# Side-chain replacements in a nanobody against MexR

The target is MexR, the multidrug resistance operon repressor of Pseudomonas sp. ATCC 13867.

Target sequence: MVDPINRIYIPFTVTAPMTHTVNPELPQALMKVFDHMRESLQDKLCAEGIDLAPPDIRLLELIGADAGQSLQCLGRKLCRDKALVTRKIREMEALGLVRRERNPDDQRSFQLFLTEAGRSIETRTLAILARTHDDLFAPLDDAQQQMLTHLLQQCLPDRTA

Starting nanobody, numbered sequentially like the target: QVQLVESGGGSVQAGGSLRLSCAASGNTYRIKSMGWFRQGPGKEREGVASIITFYGYTYYTDSVKGRFTISQDNAKNTIYLQMNSLKPEDTAMYFCAGSNEVFLVGSPPEPVDYWGRGTQVTVSS

Backbone model:
Amino acid sequence: MVDPINRIYIPFTVTAPMTHTVNPELPQALMKVFDHMRESLQDKLCAEGIDLAPPDIRLLELIGADAGQSLQCLGRKLCRDKALVTRKIREMEALGLVRRERNPDDQRSFQLFLTEAGRSIETRTLAILARTHDDLFAPLDDAQQQMLTHLLQQCLPDRTA
Amino acid sequence: QVQLVESGGGSVQAGGSLRLSCAASGNTYRIKSMGWFRQGPGKEREGVASIITFYGYTYYTDSVKGRFTISQDNAKNTIYLQMNSLKPEDTAMYFCAGSNEVFLVGSPPEPVDYWGRGTQVTVSS
Repeated sequence: MVDPINRIYIPFTVTAPMTHTVNPELPQALMKVFDHMRESLQDKLCAEGIDLAPPDIRLLELIGADAGQSLQCLGRKLCRDKALVTRKIREMEALGLVRRERNPDDQRSFQLFLTEAGRSIETRTLAILARTHDDLFAPLDDAQQQMLTHLLQQCLPDRTA
Repeated sequence: QVQLVESGGGSVQAGGSLRLSCAASGNTYRIKSMGWFRQGPGKEREGVASIITFYGYTYYTDSVKGRFTISQDNAKNTIYLQMNSLKPEDTAMYFCAGSNEVFLVGSPPEPVDYWGRGTQVTVSS
């Protein structure tokens, strides 16, 4: 089985069933839950007067979580080129949320920091995100949430120290 | 219903290292933030490090940044504080903290719901 873009025709003489075919409703359900989570987050941000899109919120959160990182480091975390990240940082600076400081150990680079206003937005958006998660999974009881977490973790590769 | 138990405290000479652990038990999946606070002799309790449990984002007070590292092991419901390059001024009772709300050390308010009993760290010169 392949995705719809790269469909392969199965010959009439195929006699062995595929034993590892996923239920197609499962990936659809995951995508719908993620889409709903994004919409719910956007609605809550709007309701609280935060005029930033979810990708911009993630940018602020990454800067806050690793204060003093370079543009290159941030670009790698976002899987984005430096020019795009630079443009987003200029926008955040214009909004008074991010500031740059010249790296004392490398005068050709800048360290990124949140301003006090940026830190306030970061704190608020993390709280909104926590509420979004709570609302999304509220129909599941504690045992169901623990089971779902366990099942999803089984789909991820192990991490070693 | 949530209990936090610290371990790993002790005495060490300046420049040494210690690793603190905090095991959480009870209804822990509702905890959004965990962290470490400390209270030195004659001082107010202050935040040291915190972690946002669902994303793993970490925050530090300026005096420990670069020397201390907070981490979590969600499978064991445990957080750690690796303390390197210890100084006599780091001498304090260290408390594990947890909250059902998001808190970031250094960004008040810090709404802690659960406190551990504390573990003593003593750094001699």

Every structure here is a model, and every verdict on binding comes from a prediction about the interface rather than a measurement.

## Trial 1: Y59R

Against the starting design, the first reference, Y59R in CDR2 is computed to be strongly favorable. The tyrosine lies against target G64 and A65 and hydrogen-bonds to E122. Arginine gives up A65 but hydrogen-bonds to the G64 backbone and forms a salt bridge with E122, so its reach and positive charge probably suit this acidic site. Nearby, binder Y55 shifts from target L129 to L126, and both it and binder Y57 gain hydrogen bonds to E61. The variant becomes the reference.

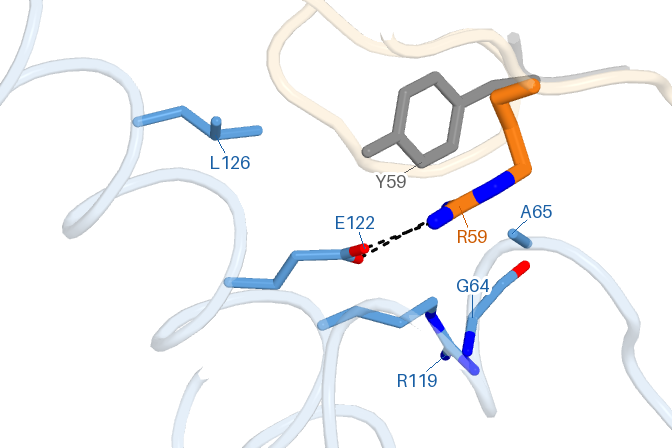
Y59R beside target G64, A65, R119, E122 and L126, with the old side chain gray, the new one orange and target residues blue. Each close-up shows one of several predicted models, with close polar atoms joined by dashes; the text follows the consensus of the predictions, so the two can differ.

## Trial 2: Y29R/L104F

Together, these replacements are computed to be favorable. In CDR1, R29 adds a salt bridge to the contact that tyrosine makes with target D142. In CDR3, F104 reaches both target E122 and L126, where the reference's leucine meets only E122. Binder Y55 settles against target L129 and H133, while the hydrogen bonds to E61 lapse. Charge pairing and greater nonpolar coverage could each contribute, and both replacements are carried forward.

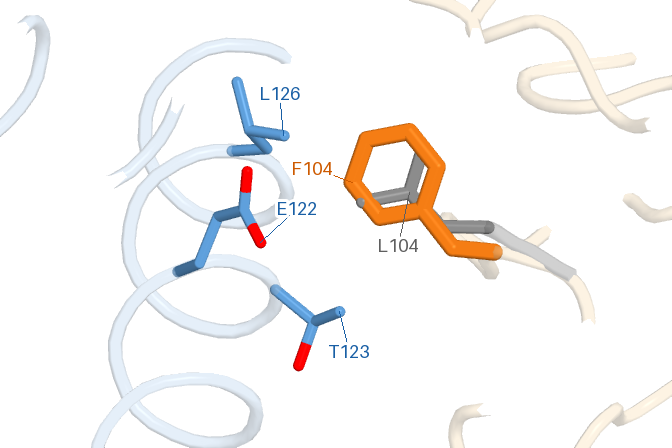
L104F with target E122, T123 and L126.

## Trial 3: R29L/R59E

This pair is computed to be strongly unfavorable, and the nanobody can no longer be placed reliably. Leucine cannot replace the salt bridge from binder R29 to target D142, and glutamate at 59 would confront target E122 with a like charge. Either could account for the result, and neither is kept.

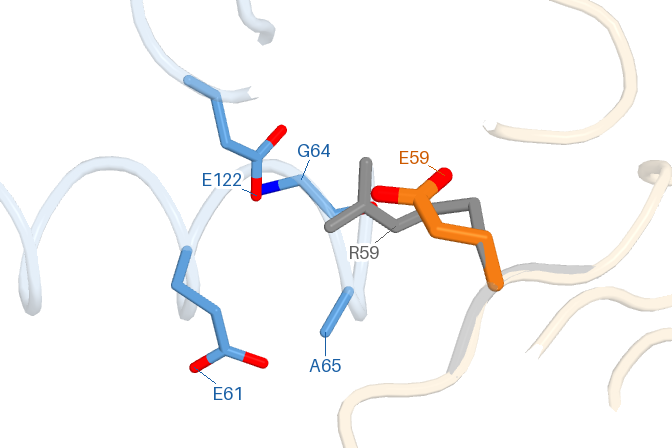
R59E laid onto the earlier design's pose, near target E61, G64, A65 and E122.

## Trial 4: Y57T

Y57T is computed to be neutral. The CDR2 tyrosine spans target E61 and L126, whereas threonine reaches only E61 but hydrogen-bonds to it. Binder Y55 also loses touch with target H133. The new polar bond may offset the lost surface, and the reference stays as it is.

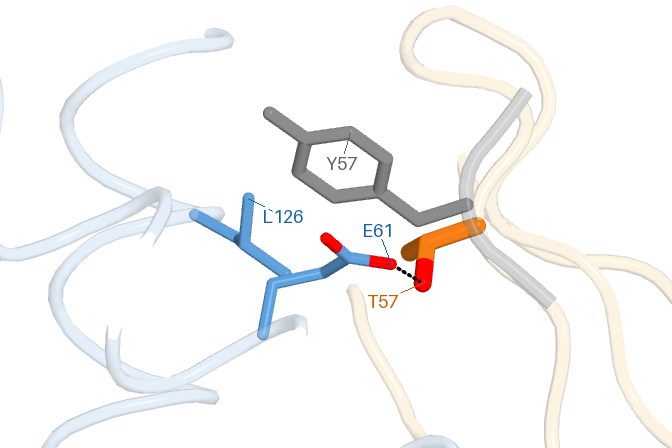
Y57T with target E61 and L126.

## Trial 5: I31L/R59Y

The combination is computed to be highly unfavorable, leaving the binding mode uncertain. I31 in CDR1 has no consistent contact with the target, while restoring tyrosine at 59 removes the salt bridge to target E122. That loss fits trial 1, although an indirect effect of L31 on its loop cannot be excluded. Both are dropped.

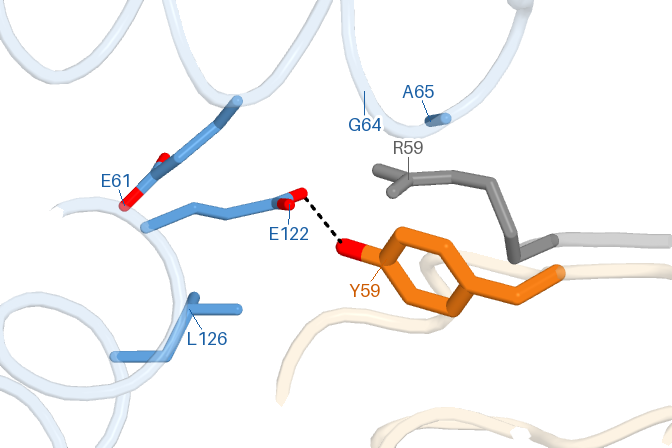
R59Y among target E61, G64, A65, E122 and L126.

## Trial 6: Y55R

For Y55R in CDR2, the effect is computed to be negligible. Tyrosine rests on target L129 and H133, and arginine retains only L129. Its long aliphatic stem may stand in adequately for the ring in this setting. The reference keeps Y55.

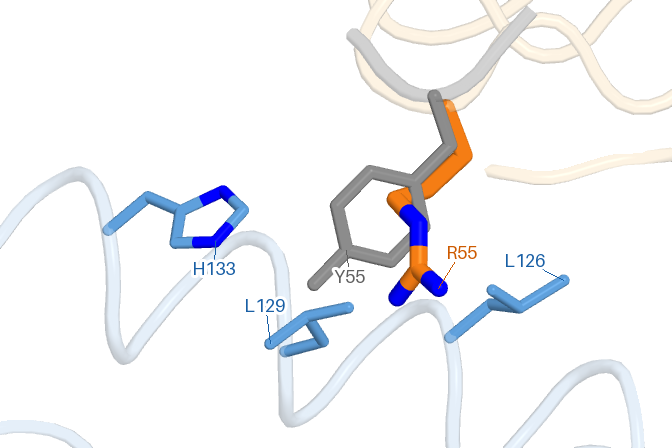
Y55R near target L126, L129 and H133.

## Trial 7: F54A/S107T

The double replacement is computed to be favorable. In CDR2, alanine surrenders the contacts of F54 with target L129, A130 and H133. In CDR3, threonine sits against target R119, which serine only grazes. The added methyl group may improve that fit, and removing the phenyl ring may make room for binder Y55, which now hydrogen-bonds to target H133. Their contributions cannot be separated, and both enter the reference.

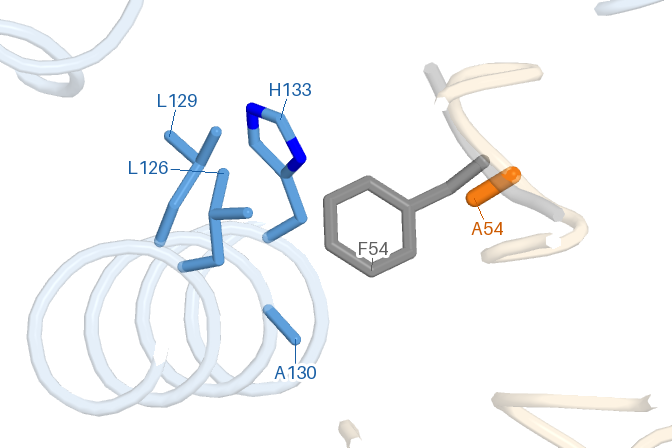
F54A facing target L126, L129, A130 and H133.

## Trial 8: Y55R

On the new reference, Y55R is computed to be strongly unfavorable, and no dependable complex emerges. The tyrosine being removed now hydrogen-bonds to target H133 as well as touching it and L129. With binder F54 gone, Y55 plausibly holds this stretch of helix largely by itself, which would explain why the same replacement is tolerated in trial 6. Y55 stays.

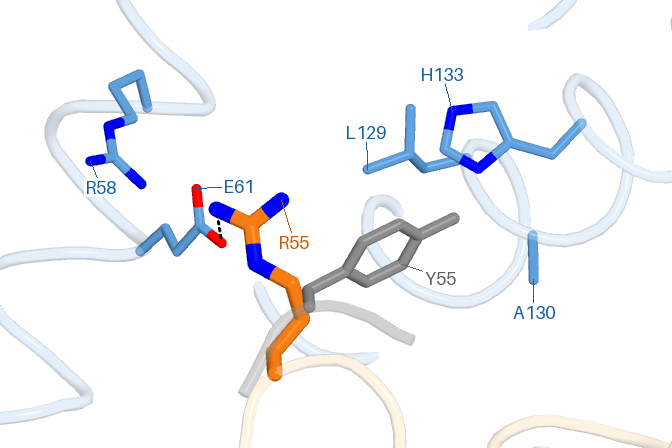
Y55R with target R58, E61, L129, A130 and H133.

## Trial 9: R59W

Tryptophan at 59 is computed to be very unfavorable, with the nanobody's position left unresolved. A rigid, neutral indole cannot form arginine's salt bridge with target E122 and may be unable to reach the G64 backbone in the same way. Bulk appears to be no substitute for those polar interactions, so R59 remains.

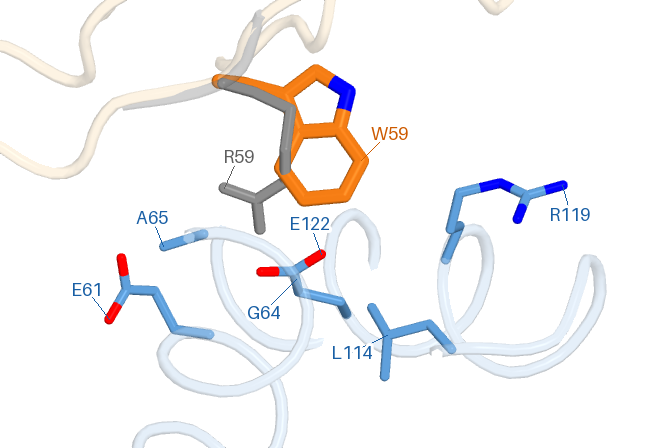
R59W superimposed on the earlier design's pose, among target E61, G64, A65, L114, R119 and E122.

## Trial 10: Y57R/R59K

These replacements are computed to be strongly unfavorable and yield no trustworthy arrangement. Binder Y57 lies against target R58, E61 and L126, so arginine there would bring a positive charge near target R58. Lysine at 59 preserves the charge but lacks the guanidinium group that may let arginine bridge target G64 and E122. The fault could lie with either, and the pair is discarded.

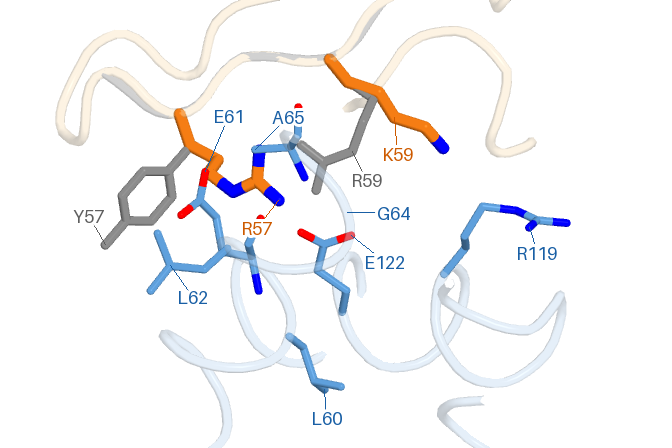
Y57R/R59K laid onto the earlier design's pose, near target L60, E61, L62, G64, A65, R119 and E122.

## Trial 11: Y57T

This time Y57T is computed to be highly unfavorable, and the modelled docking becomes unreliable. Threonine is probably too short to span target R58, E61 and L126 as the ring does. Its neutrality in trial 4 suggests that the interface leans more on Y57 after F54A/S107T. The tyrosine is retained.

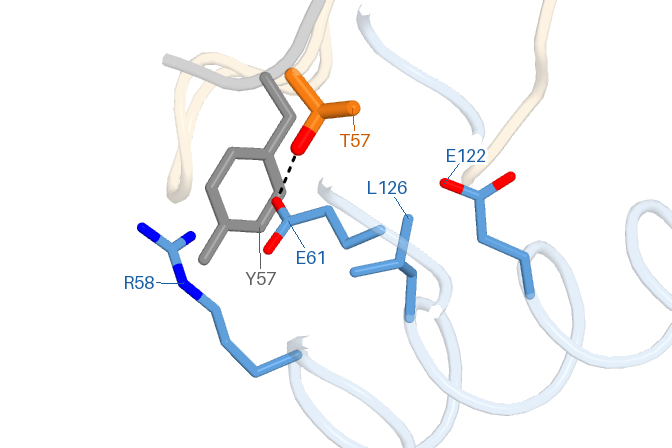
Y57T with target R58, E61, E122 and L126.

## Trial 12: F103N

F103N in CDR3 is computed to be strongly unfavorable, with no well-defined complex. The phenylalanine only brushes target T123, so its contacts do not explain so large an effect. It may support the loop that presents binder V102 and F104, a role a small polar residue could fill poorly. The reference is unchanged.

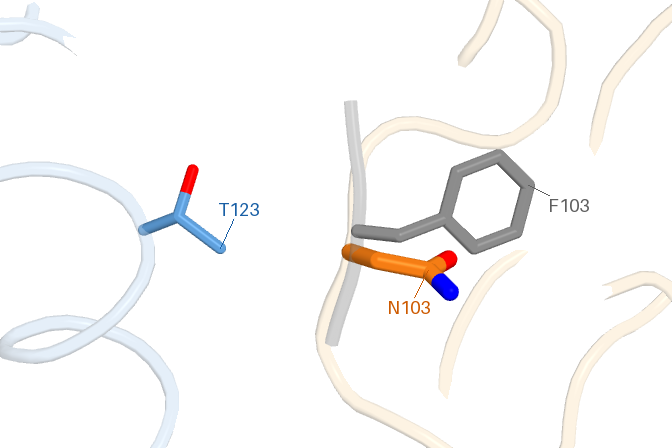
F103N beside target T123.

## Trial 13: T58W

Replacing binder T58 in CDR2 with tryptophan is computed to be unfavorable. Both residues make only glancing contact with target E61 and A65. The large ring thus gains no useful surface, but the contacts do not show why it does harm. It is not adopted.

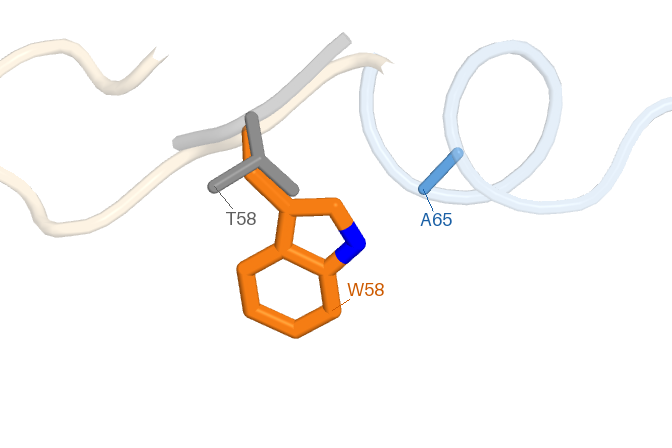
T58W beside target A65.

## Trial 14: T58E

Glutamate at the same position is computed to be favorable, although it trades threonine's faint contact with target E61 and A65 for no lasting contact at all. Elsewhere, binder T107 gains target T123, and binder R29 lies less closely against D142 while keeping its salt bridge. The benefit is probably indirect, perhaps a small adjustment in how the nanobody sits. E58 joins the reference.

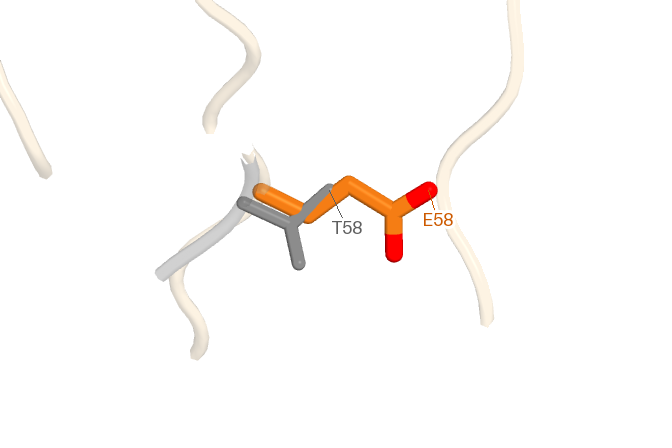
T58E, with no target residue close enough to be drawn.

## Trial 15: Y55N/E58L

Y55N/E58L is computed to be strongly unfavorable, and the binding geometry is left in doubt. By now binder Y55 covers target L129, A130 and H133 and hydrogen-bonds to H133 and the A130 backbone. Asparagine is probably too short to do the same, while L58 undoes the preceding replacement at a site away from the target. The blame cannot be apportioned, and neither is kept.

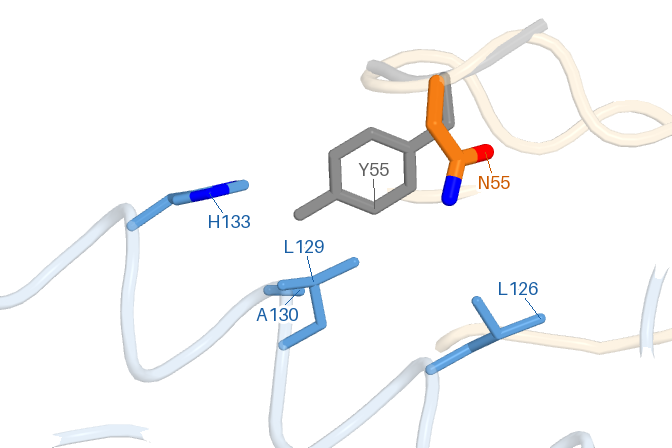
Y55N overlaid on the earlier design's pose, near target L126, L129, A130 and H133.

## Trial 16: I52V

Shortening I52 in CDR2 to valine is computed to be very unfavorable. Isoleucine touches target L126, and valine falls short of it. Binder T107 also loses target T123, although R29 draws closer to D142. A single carbon apparently matters in the nonpolar cluster around L126, and I52 stays.

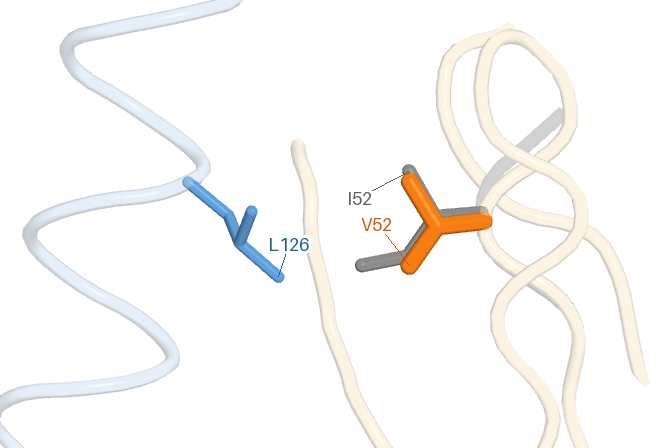
I52V facing target L126.

## Trial 17: V102P

Proline at 102 in CDR3 is computed to be unfavorable, even though it meets target L126 and A127 as valine does. The losses lie elsewhere: the hydrogen bond from binder Y55 to the target A130 backbone, and the contact of binder T107 with T123. Proline's constrained backbone may shift the loop and, with it, the whole fit. V102 is retained.

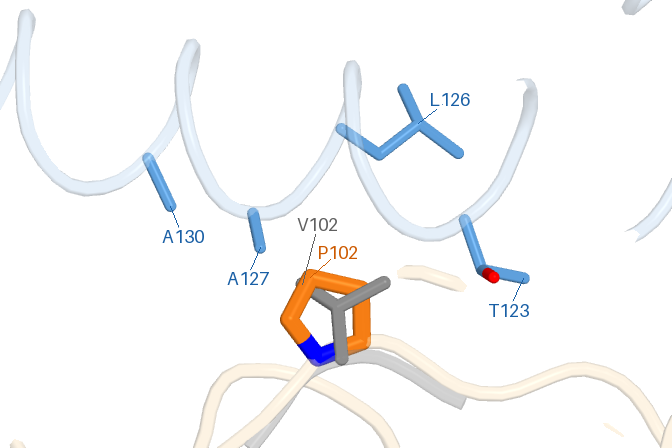
V102P with target T123, L126, A127 and A130.

## Trial 18: F104L

Returning to leucine at 104 is computed to be strongly unfavorable. It keeps target E122 but loses L126, and binder T107 again parts from T123. This single replacement shows that the model favors F104 in this background, probably because the ring spans both E122 and L126. The reference keeps it.

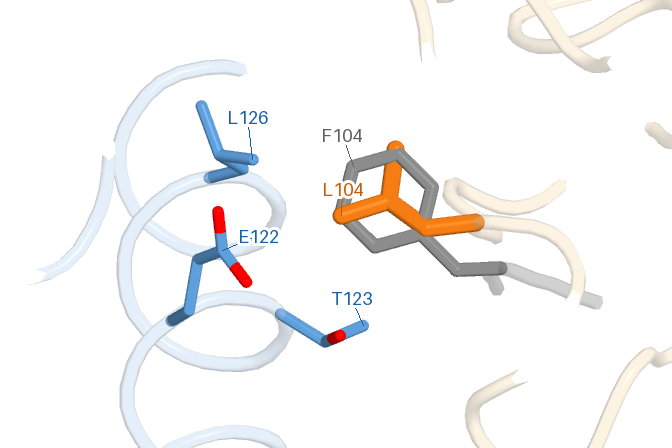
F104L with target E122, T123 and L126.

## The resulting design

The best design is the reference from trial 14, carrying Y29R/F54A/T58E/Y59R/L104F/S107T. Its interface is modelled with confidence, and its predicted binding is far better than that of the starting nanobody.

Final sequence: QVQLVESGGGSVQAGGSLRLSCAASGNTRRIKSMGWFRQGPGKEREGVASIITAYGYERYTDSVKGRFTISQDNAKNTIYLQMNSLKPEDTAMYFCAGSNEVFFVGTPPEPVDYWGRGTQVTVSS

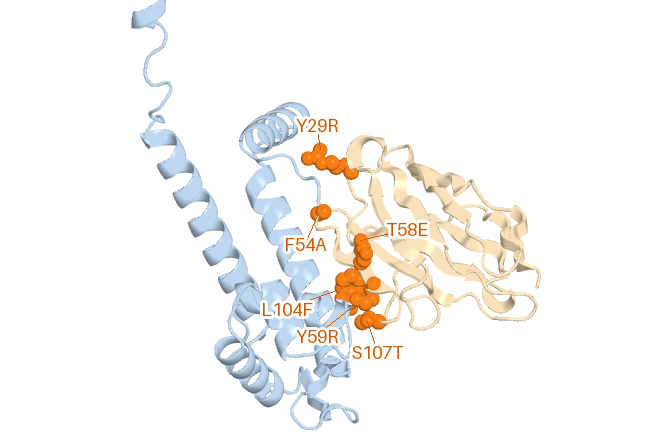
The final complex, with the target pale blue, the binder pale orange and side chains that differ from the start as orange spheres.

## What MexR wants from a binder

The predictions favor a close nonpolar fit around target L126, supplied by binder I52, Y57, V102 and F104. Along the same helical surface, they favor tyrosine at binder 55 to cover target L129, A130 and H133 and provide hydrogen bonds. Alanine at 54 and threonine at 107, the latter against target R119 and T123, are favored as a pair.

Around this core, the modelled interface matches positive side chains to the target's acids. Arginine at binder 59 has the clearest support, linking target E122 to the G64 backbone. Binder R29 pairs with target D142 and K32 with D134, though neither is tested alone. Glutamate at 58 and phenylalanine at 103 are also preferred, despite little or no direct contact.

The predictions argue against giving up R59, shortening 52 or 104, putting proline at 102, or placing tryptophan at 58. They also disfavor replacing Y55 or Y57 once F54A/S107T is present, since a replacement tolerated in one background can be costly in the next.